Engineer: The target is an HPt domain-containing protein from Parabasalia: MTRESLREEPVIDEEIVEQNLELMDAKFPDELMEEWNVTIIPLIHEVIDNFAKLDDMDCYQKAHKCAGSALQIGANQLGQALRTVSHLRKGGQFEPAKEIMEDVPGYLEAFEKIVAESK

The starting minibinder is: MEVNDGGGEVSVYDEIDLSKITPDELRQRLLEIYRIAKKGVDKGARVTVIVIIRKYDPDDPAKVMHIRMLMRSLRKLAERAVKKPRIIVELLRN

Backbone model:
Amino acid sequence: MTRESLREEPVIDEEIVEQNLELMDAKFPDELMEEWNVTIIPLIHEVIDNFAKLDDMDCYQKAHKCAGSALQIGANQLGQALRTVSHLRKGGQFEPAKEIMEDVPGYLEAFEKIVAESK
Amino acid sequence: MEVNDGGGEVSVYDEIDLSKITPDELRQRLLEIYRIAKKGVDKGARVTVIVIIRKYDPDDPAKVMHIRMLMRSLRKLAERAVKKPRIIVELLRN
């Protein structure tokens, strides 16, 4: 995906959120959000804060893990952006990945605002 | 997936090779199993769920998370069921 197309992605995967409601009686069940809050959010910040210092393979692996977890909990825009960064870094494309990473803090903020408002 | 819904009994049997299914396909398949079990529990039927997971990889978080969600959801159904369901989710690495 491109930087421009990522900006147009829905923040939330509504299908996943509706399935969570059906399965767990919550849009963002605490049981799933625990790992997100304790492990994944800090890892996202590590990738953001150290992006230039991380070599391509290390950045790929960390962004890939964050993307998988984000997509699974319904953080669509954030997850798609992190997946794109992971693919670009795996392919050695630092500058395109960096440009997308500049938008990631805003994508994280948008998702977390929705989670907070659902409580 | 094999489903029998006859009167006071509902059973679901499935065998899923994780190497041959995407995370999204897995999510949908597990959701279908849950919905069948829930329908049986809600109408007071005796429910049996048997799911065999093959090629289980604990280092694949997307697929592991969906399986954990199913197991938790089935446990919650069992807590409120009138007739105690039989639930077996077997995780095999082969």

Analyst: All structures and binding outcomes here are computer predictions, not measurements.

Engineer: What does Y34F do, in the binder's first helix?

Analyst: The starting design has no reliable pose, so Tyr34 has no contacts to assign. The variant scores far above it and becomes the baseline. Phe34 rests against the target's Glu22 and Leu23, where a less polar ring may settle more easily.

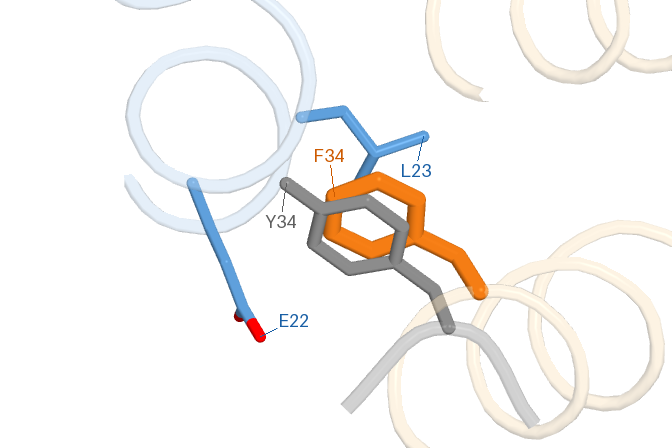
Y34F beside target Glu22 and Leu23, with the old side chain gray, the new one orange and target residues blue. Dashes in these pictures mark polar contacts in a single prediction; the description keeps to bonds found in a majority of the models.

Engineer: And D24N, in the same helix?

Analyst: Asp24 hydrogen-bonds to the target's Gln72. The mutation is predicted to impair binding, so Asp stays. Asn24 finds no stable partner, and the binder's Pro23, Pro61 and Met65 lose contacts too, suggesting a wider loosening.

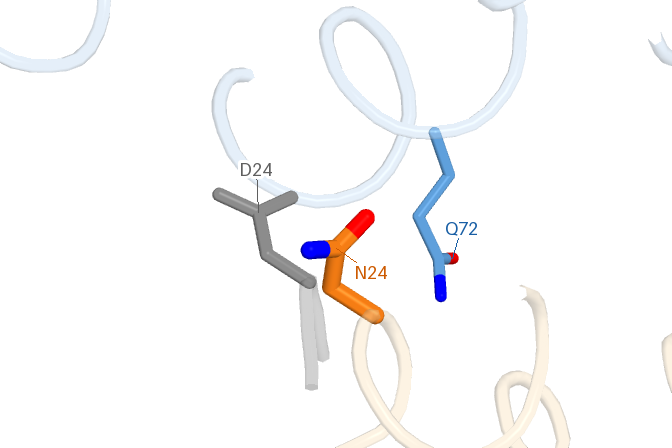
D24N with target Gln72.

Engineer: What about L31W?

Analyst: Leu31, also in the first helix, lies against the target's Gln19 and Leu23. The variant scores far below the baseline and is dropped. No reliable pose remains, probably because tryptophan is too bulky here.

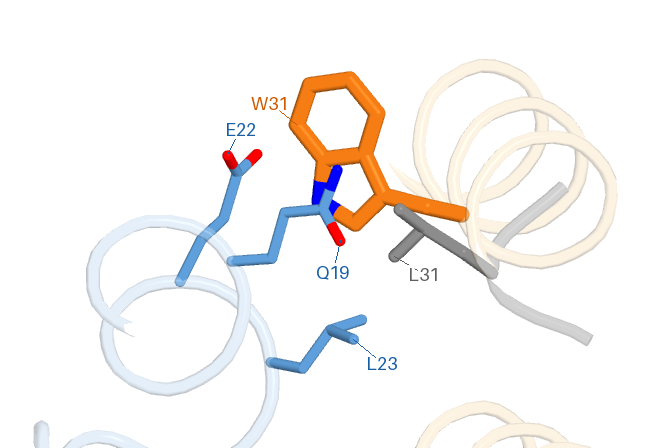
L31W with target Gln19, Glu22 and Leu23.

Engineer: How does R35F+R72Q fare?

Analyst: Arg35, in the first helix, forms a salt bridge with the target's Glu22. Arg72, in the second, bridges to target Glu31 and touches Met24. The pair is predicted to bind far more weakly and is discarded. The pose becomes uncertain. Both positive charges go together, so neither mutation can be singled out.

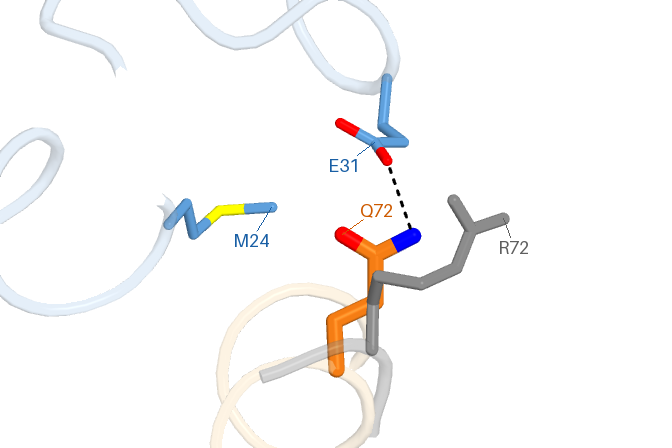
R72Q with target Met24 and Glu31.

Engineer: What happens with S73G, in the second helix?

Analyst: Ser73 sits against the target's Leu23. This variant falls far below the baseline, so Ser stays. There is no dependable pose; glycine removes the side chain and may destabilize the helix.

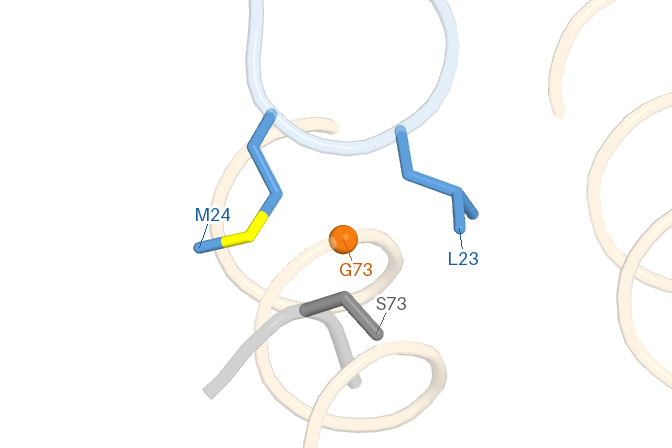
S73G with target Leu23 and Met24.

Engineer: And D24S+L31I?

Analyst: Asp24 hydrogen-bonds to target Gln72, while Leu31 meets target Gln19 and Leu23. Together the mutations are predicted to improve binding, and both enter the baseline. Ile31 keeps leucine's partners, but Ser24 only grazes Gln72, and the binder's Pro23, Pro61 and Met65 lose contacts. That doesn't explain the gain, and neither mutation can take the credit alone.

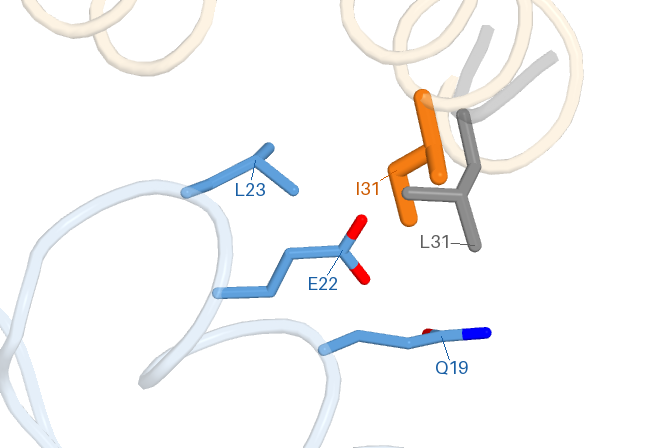
L31I with target Gln19, Glu22 and Leu23.

Engineer: What does K63Y do?

Analyst: Lys63, in the second helix, has no lasting contact with the target. The variant scores far below the baseline and is set aside. Tyr63 has none either, and although binder Arg72 gains packing against target Glu31, the contacts don't account for the drop.

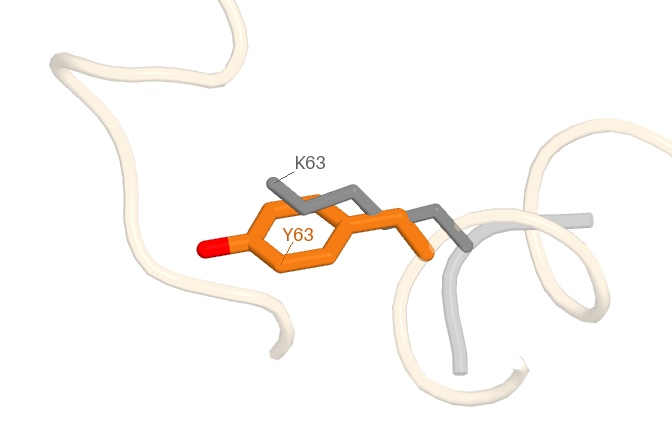
K63Y, with no target residue close enough to be drawn.

Engineer: What about R72Q alone?

Analyst: Arg72 touches target Met24 and pairs with Glu31. Predicted binding is much weaker, so Arg stays. Gln72 reaches both residues but forms no salt bridge. The lost charge could matter, though one substitution cannot establish that.

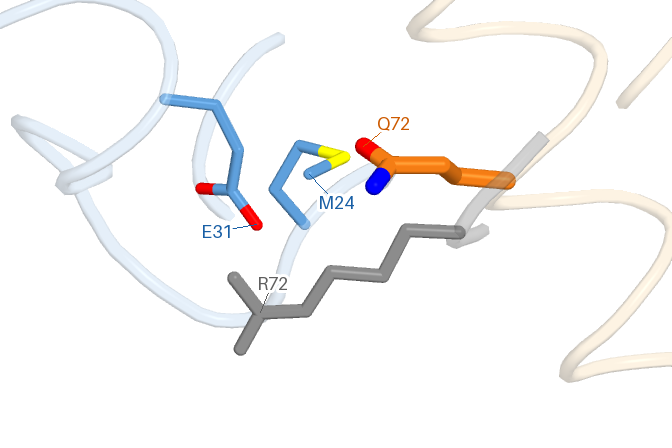
R72Q with target Met24 and Glu31.

Engineer: And F34Y+V89I?

Analyst: Phe34 rests on target Glu22 and Leu23; Val89, in a strand, makes no consistent target contact. The pair scores below the baseline and is not kept. Tyr34 has the same partners and Ile89 still has none, while binder Gln28 gains a hydrogen bond to target Gln19. The contacts leave the decline unexplained, and either mutation could be responsible.

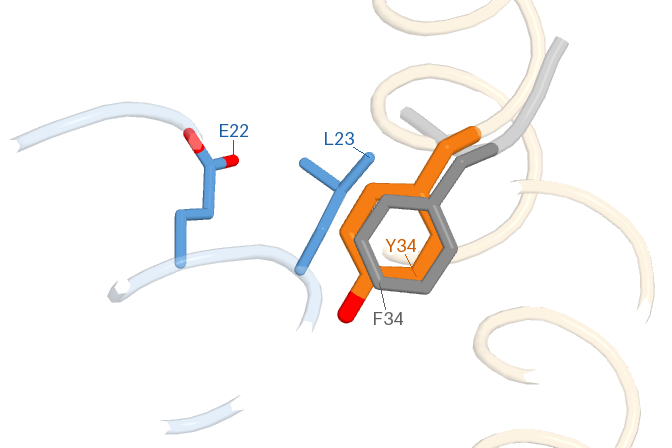
F34Y with target Glu22 and Leu23.

Engineer: How does R72K compare?

Analyst: Arg72 has its contact with target Met24 and its bridge to Glu31. The variant is predicted to bind more tightly and becomes the baseline. Lys72 preserves both, and binder Met65 gains contact with target Glu35. A slimmer side chain may let the helix sit better.

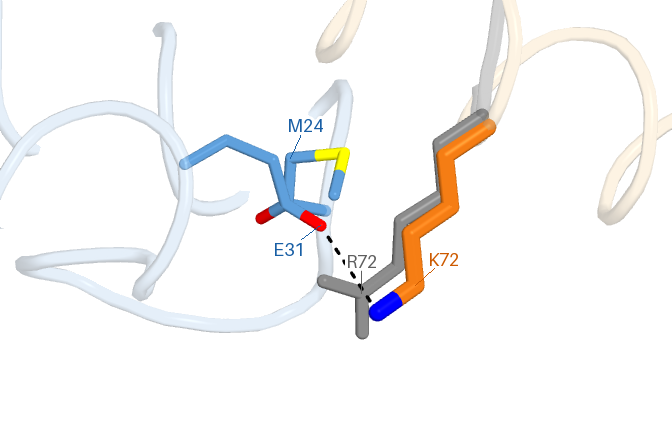
R72K with target Met24 and Glu31.

Engineer: Then K72A?

Analyst: Lys72 holds those same contacts with target Met24 and Glu31. Alanine scores above it and is carried forward. Ala72 nestles against both without a salt bridge, and binder Lys76 loses its bridge to target Asp25. Meanwhile binder Pro23 and Ser24 engage target Gln72, and Pro61 meets target Lys65. A small residue may allow a better overall fit. Charge appears dispensable here, so its loss alone cannot explain the glutamine result.

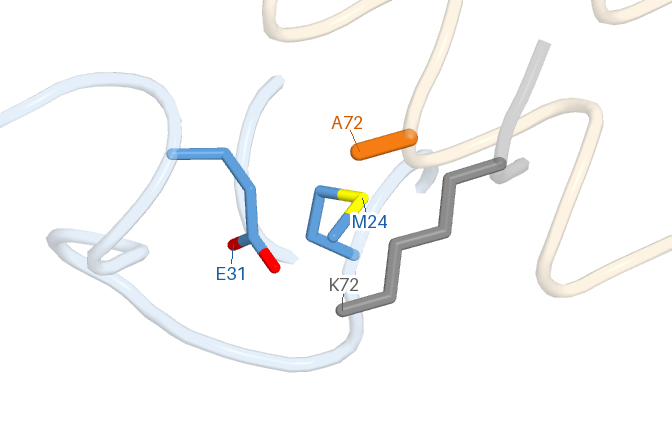
K72A with target Met24 and Glu31.

Engineer: What about A62R, in the second helix?

Analyst: Ala62 only brushes the target's Gly68, Ser69 and Gln72. The variant scores about level with the baseline, which keeps Ala. Arg62 leans on Gly68, but binder Pro23, Pro61 and Met65 lose contacts, possibly cancelling any benefit.

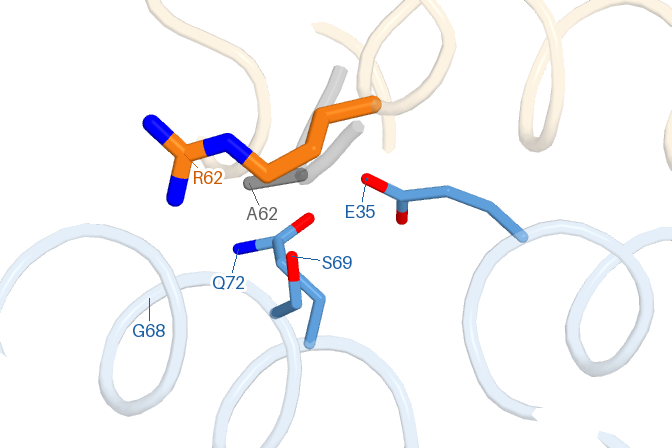
A62R with target Glu35, Gly68, Ser69 and Gln72.

Engineer: And S73G on this baseline?

Analyst: Ser73 still touches target Leu23. The mutation is predicted to impair binding severely and is dropped. Gly73 loses that contact and hardly reaches target Met24. A new salt bridge from binder Arg68 to target Glu35 apparently cannot compensate.

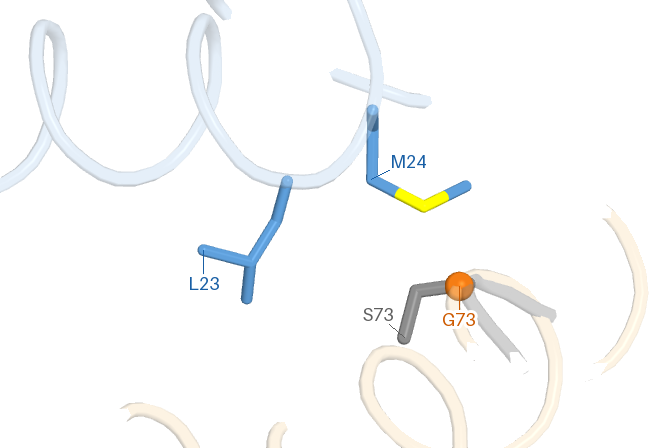
S73G with target Leu23 and Met24.

Engineer: What does S73P do?

Analyst: It replaces the same serine against target Leu23. The variant scores below the baseline, so Ser remains. Pro73 contacts both Leu23 and Met24, but the interface shifts: binder Pro23 and Ser24 let go of target Gln72, while Arg27 bonds to its backbone. Proline may distort the helix.

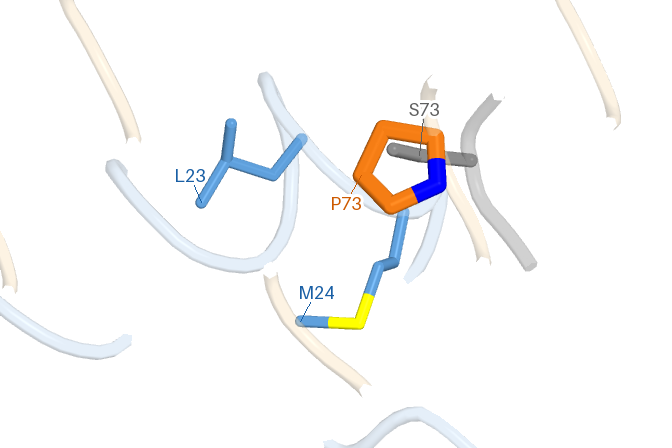
S73P with target Leu23 and Met24.

Engineer: What about F34Y alone?

Analyst: Phe34 now touches only target Leu23. Tyrosine is predicted to improve binding and joins the baseline. Tyr34 packs against Glu22 and Leu23 and hydrogen-bonds to the Glu22 backbone. Binder Val64 and Arg68 also engage target Glu35, and Met69 reaches target Pro29. This reverses the first mutation, so the hydroxyl's value seems to depend on the surrounding sequence and pose.

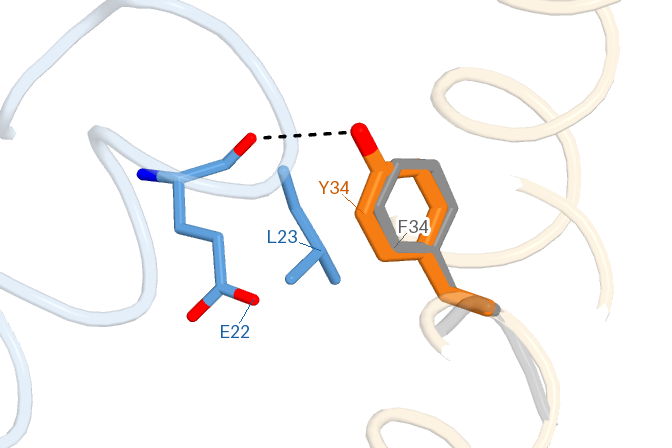
F34Y with target Glu22 and Leu23.

Engineer: And S73D?

Analyst: Ser73 again starts against target Leu23. The variant is predicted to bind far more weakly and is discarded. No credible pose emerges, plausibly because a negative charge is costly beside the hydrophobic Leu23 and Met24 of an acidic target surface.

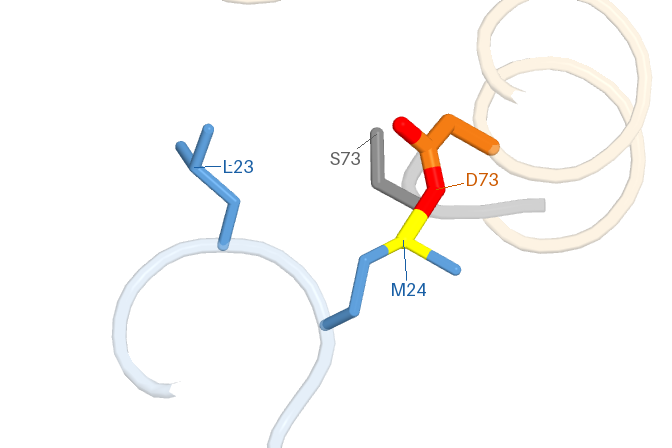
S73D with target Leu23 and Met24.

Engineer: How does A72G fare?

Analyst: Ala72 lies against target Met24 and Glu31. Predicted binding is essentially unchanged, and Ala stays. Gly72 scarcely touches either, while binder Arg68 picks up contact with Glu31. Leaving room here may matter more than making contact.

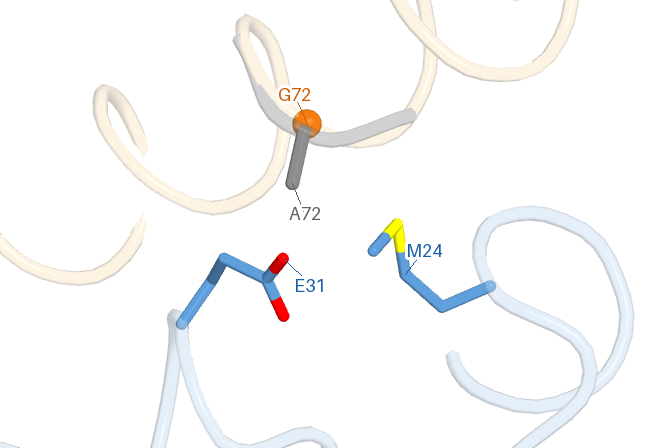
A72G with target Met24 and Glu31.

Engineer: And R35Y+M69F?

Analyst: Arg35 forms its salt bridge with target Glu22. Met69, in the second helix, sits among target Met24, Pro29 and Leu32. The pair scores far below the baseline and is not kept. Tyr35 hydrogen-bonds to Glu22, and Phe69 also reaches target Asn20 and Leu23, but binder Ile31 loses its packing and Arg27 slips off target Ile16. The rings may displace the first helix, or the lost charge may matter; the two mutations cannot be separated.

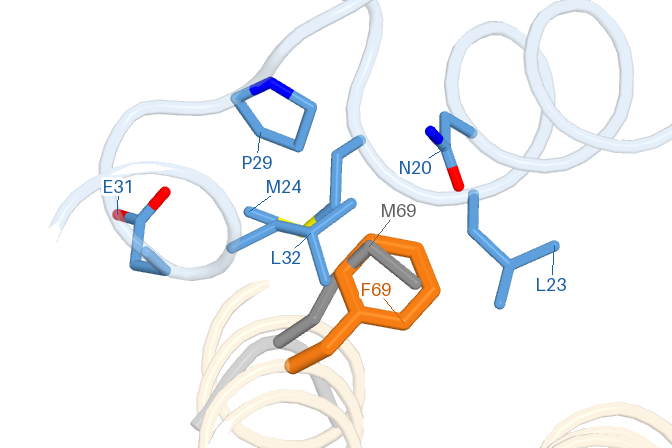
M69F with target Asn20, Leu23, Met24, Pro29, Glu31 and Leu32.

Engineer: Which design is best overall?

Analyst: The one carrying D24S+L31I+R72A, with Tyr34 restored. It scores far above the start and has a confidently predicted interface.

Its sequence is: MEVNDGGGEVSVYDEIDLSKITPSELRQRLIEIYRIAKKGVDKGARVTVIVIIRKYDPDDPAKVMHIRMLMASLRKLAERAVKKPRIIVELLRN

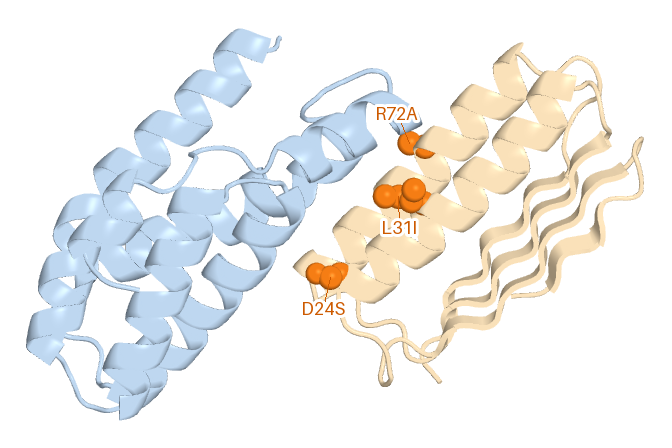
The final complex, with the target pale blue, the binder pale orange and side chains that differ from the start as orange spheres.

Engineer: So what does this target want from a binder?

Analyst: The predictions favor two helices covering the hydrophobic patch around target Leu23 and Met24. On the first, they favor a medium aliphatic residue at 31 and an aromatic at 34, with tyrosine preferred in the final setting. Binder Arg27 hydrogen-bonds to target Ile16, Gln19 and Asn20, Arg35 pairs with Glu22, and Ser24 bonds to Gln72.

On the second helix, they favor a small residue at 72 and serine at 73. Binder Met65 and Met69 supply hydrophobic packing around target Leu32, His66 bonds to target Gln72, and Arg68 pairs with target Glu34 and Glu35, though these roles rest on modelled contacts rather than isolated mutations.

The predictions disfavor asparagine at 24, tryptophan at 31, tyrosine at 63, glutamine at 72, and glycine, proline or aspartate at 73. Both variants that replace Arg35 with an aromatic also fare badly, though each carries another mutation. Overall, they favor side chains that let both helices fit together against the target over ones that merely add contacts.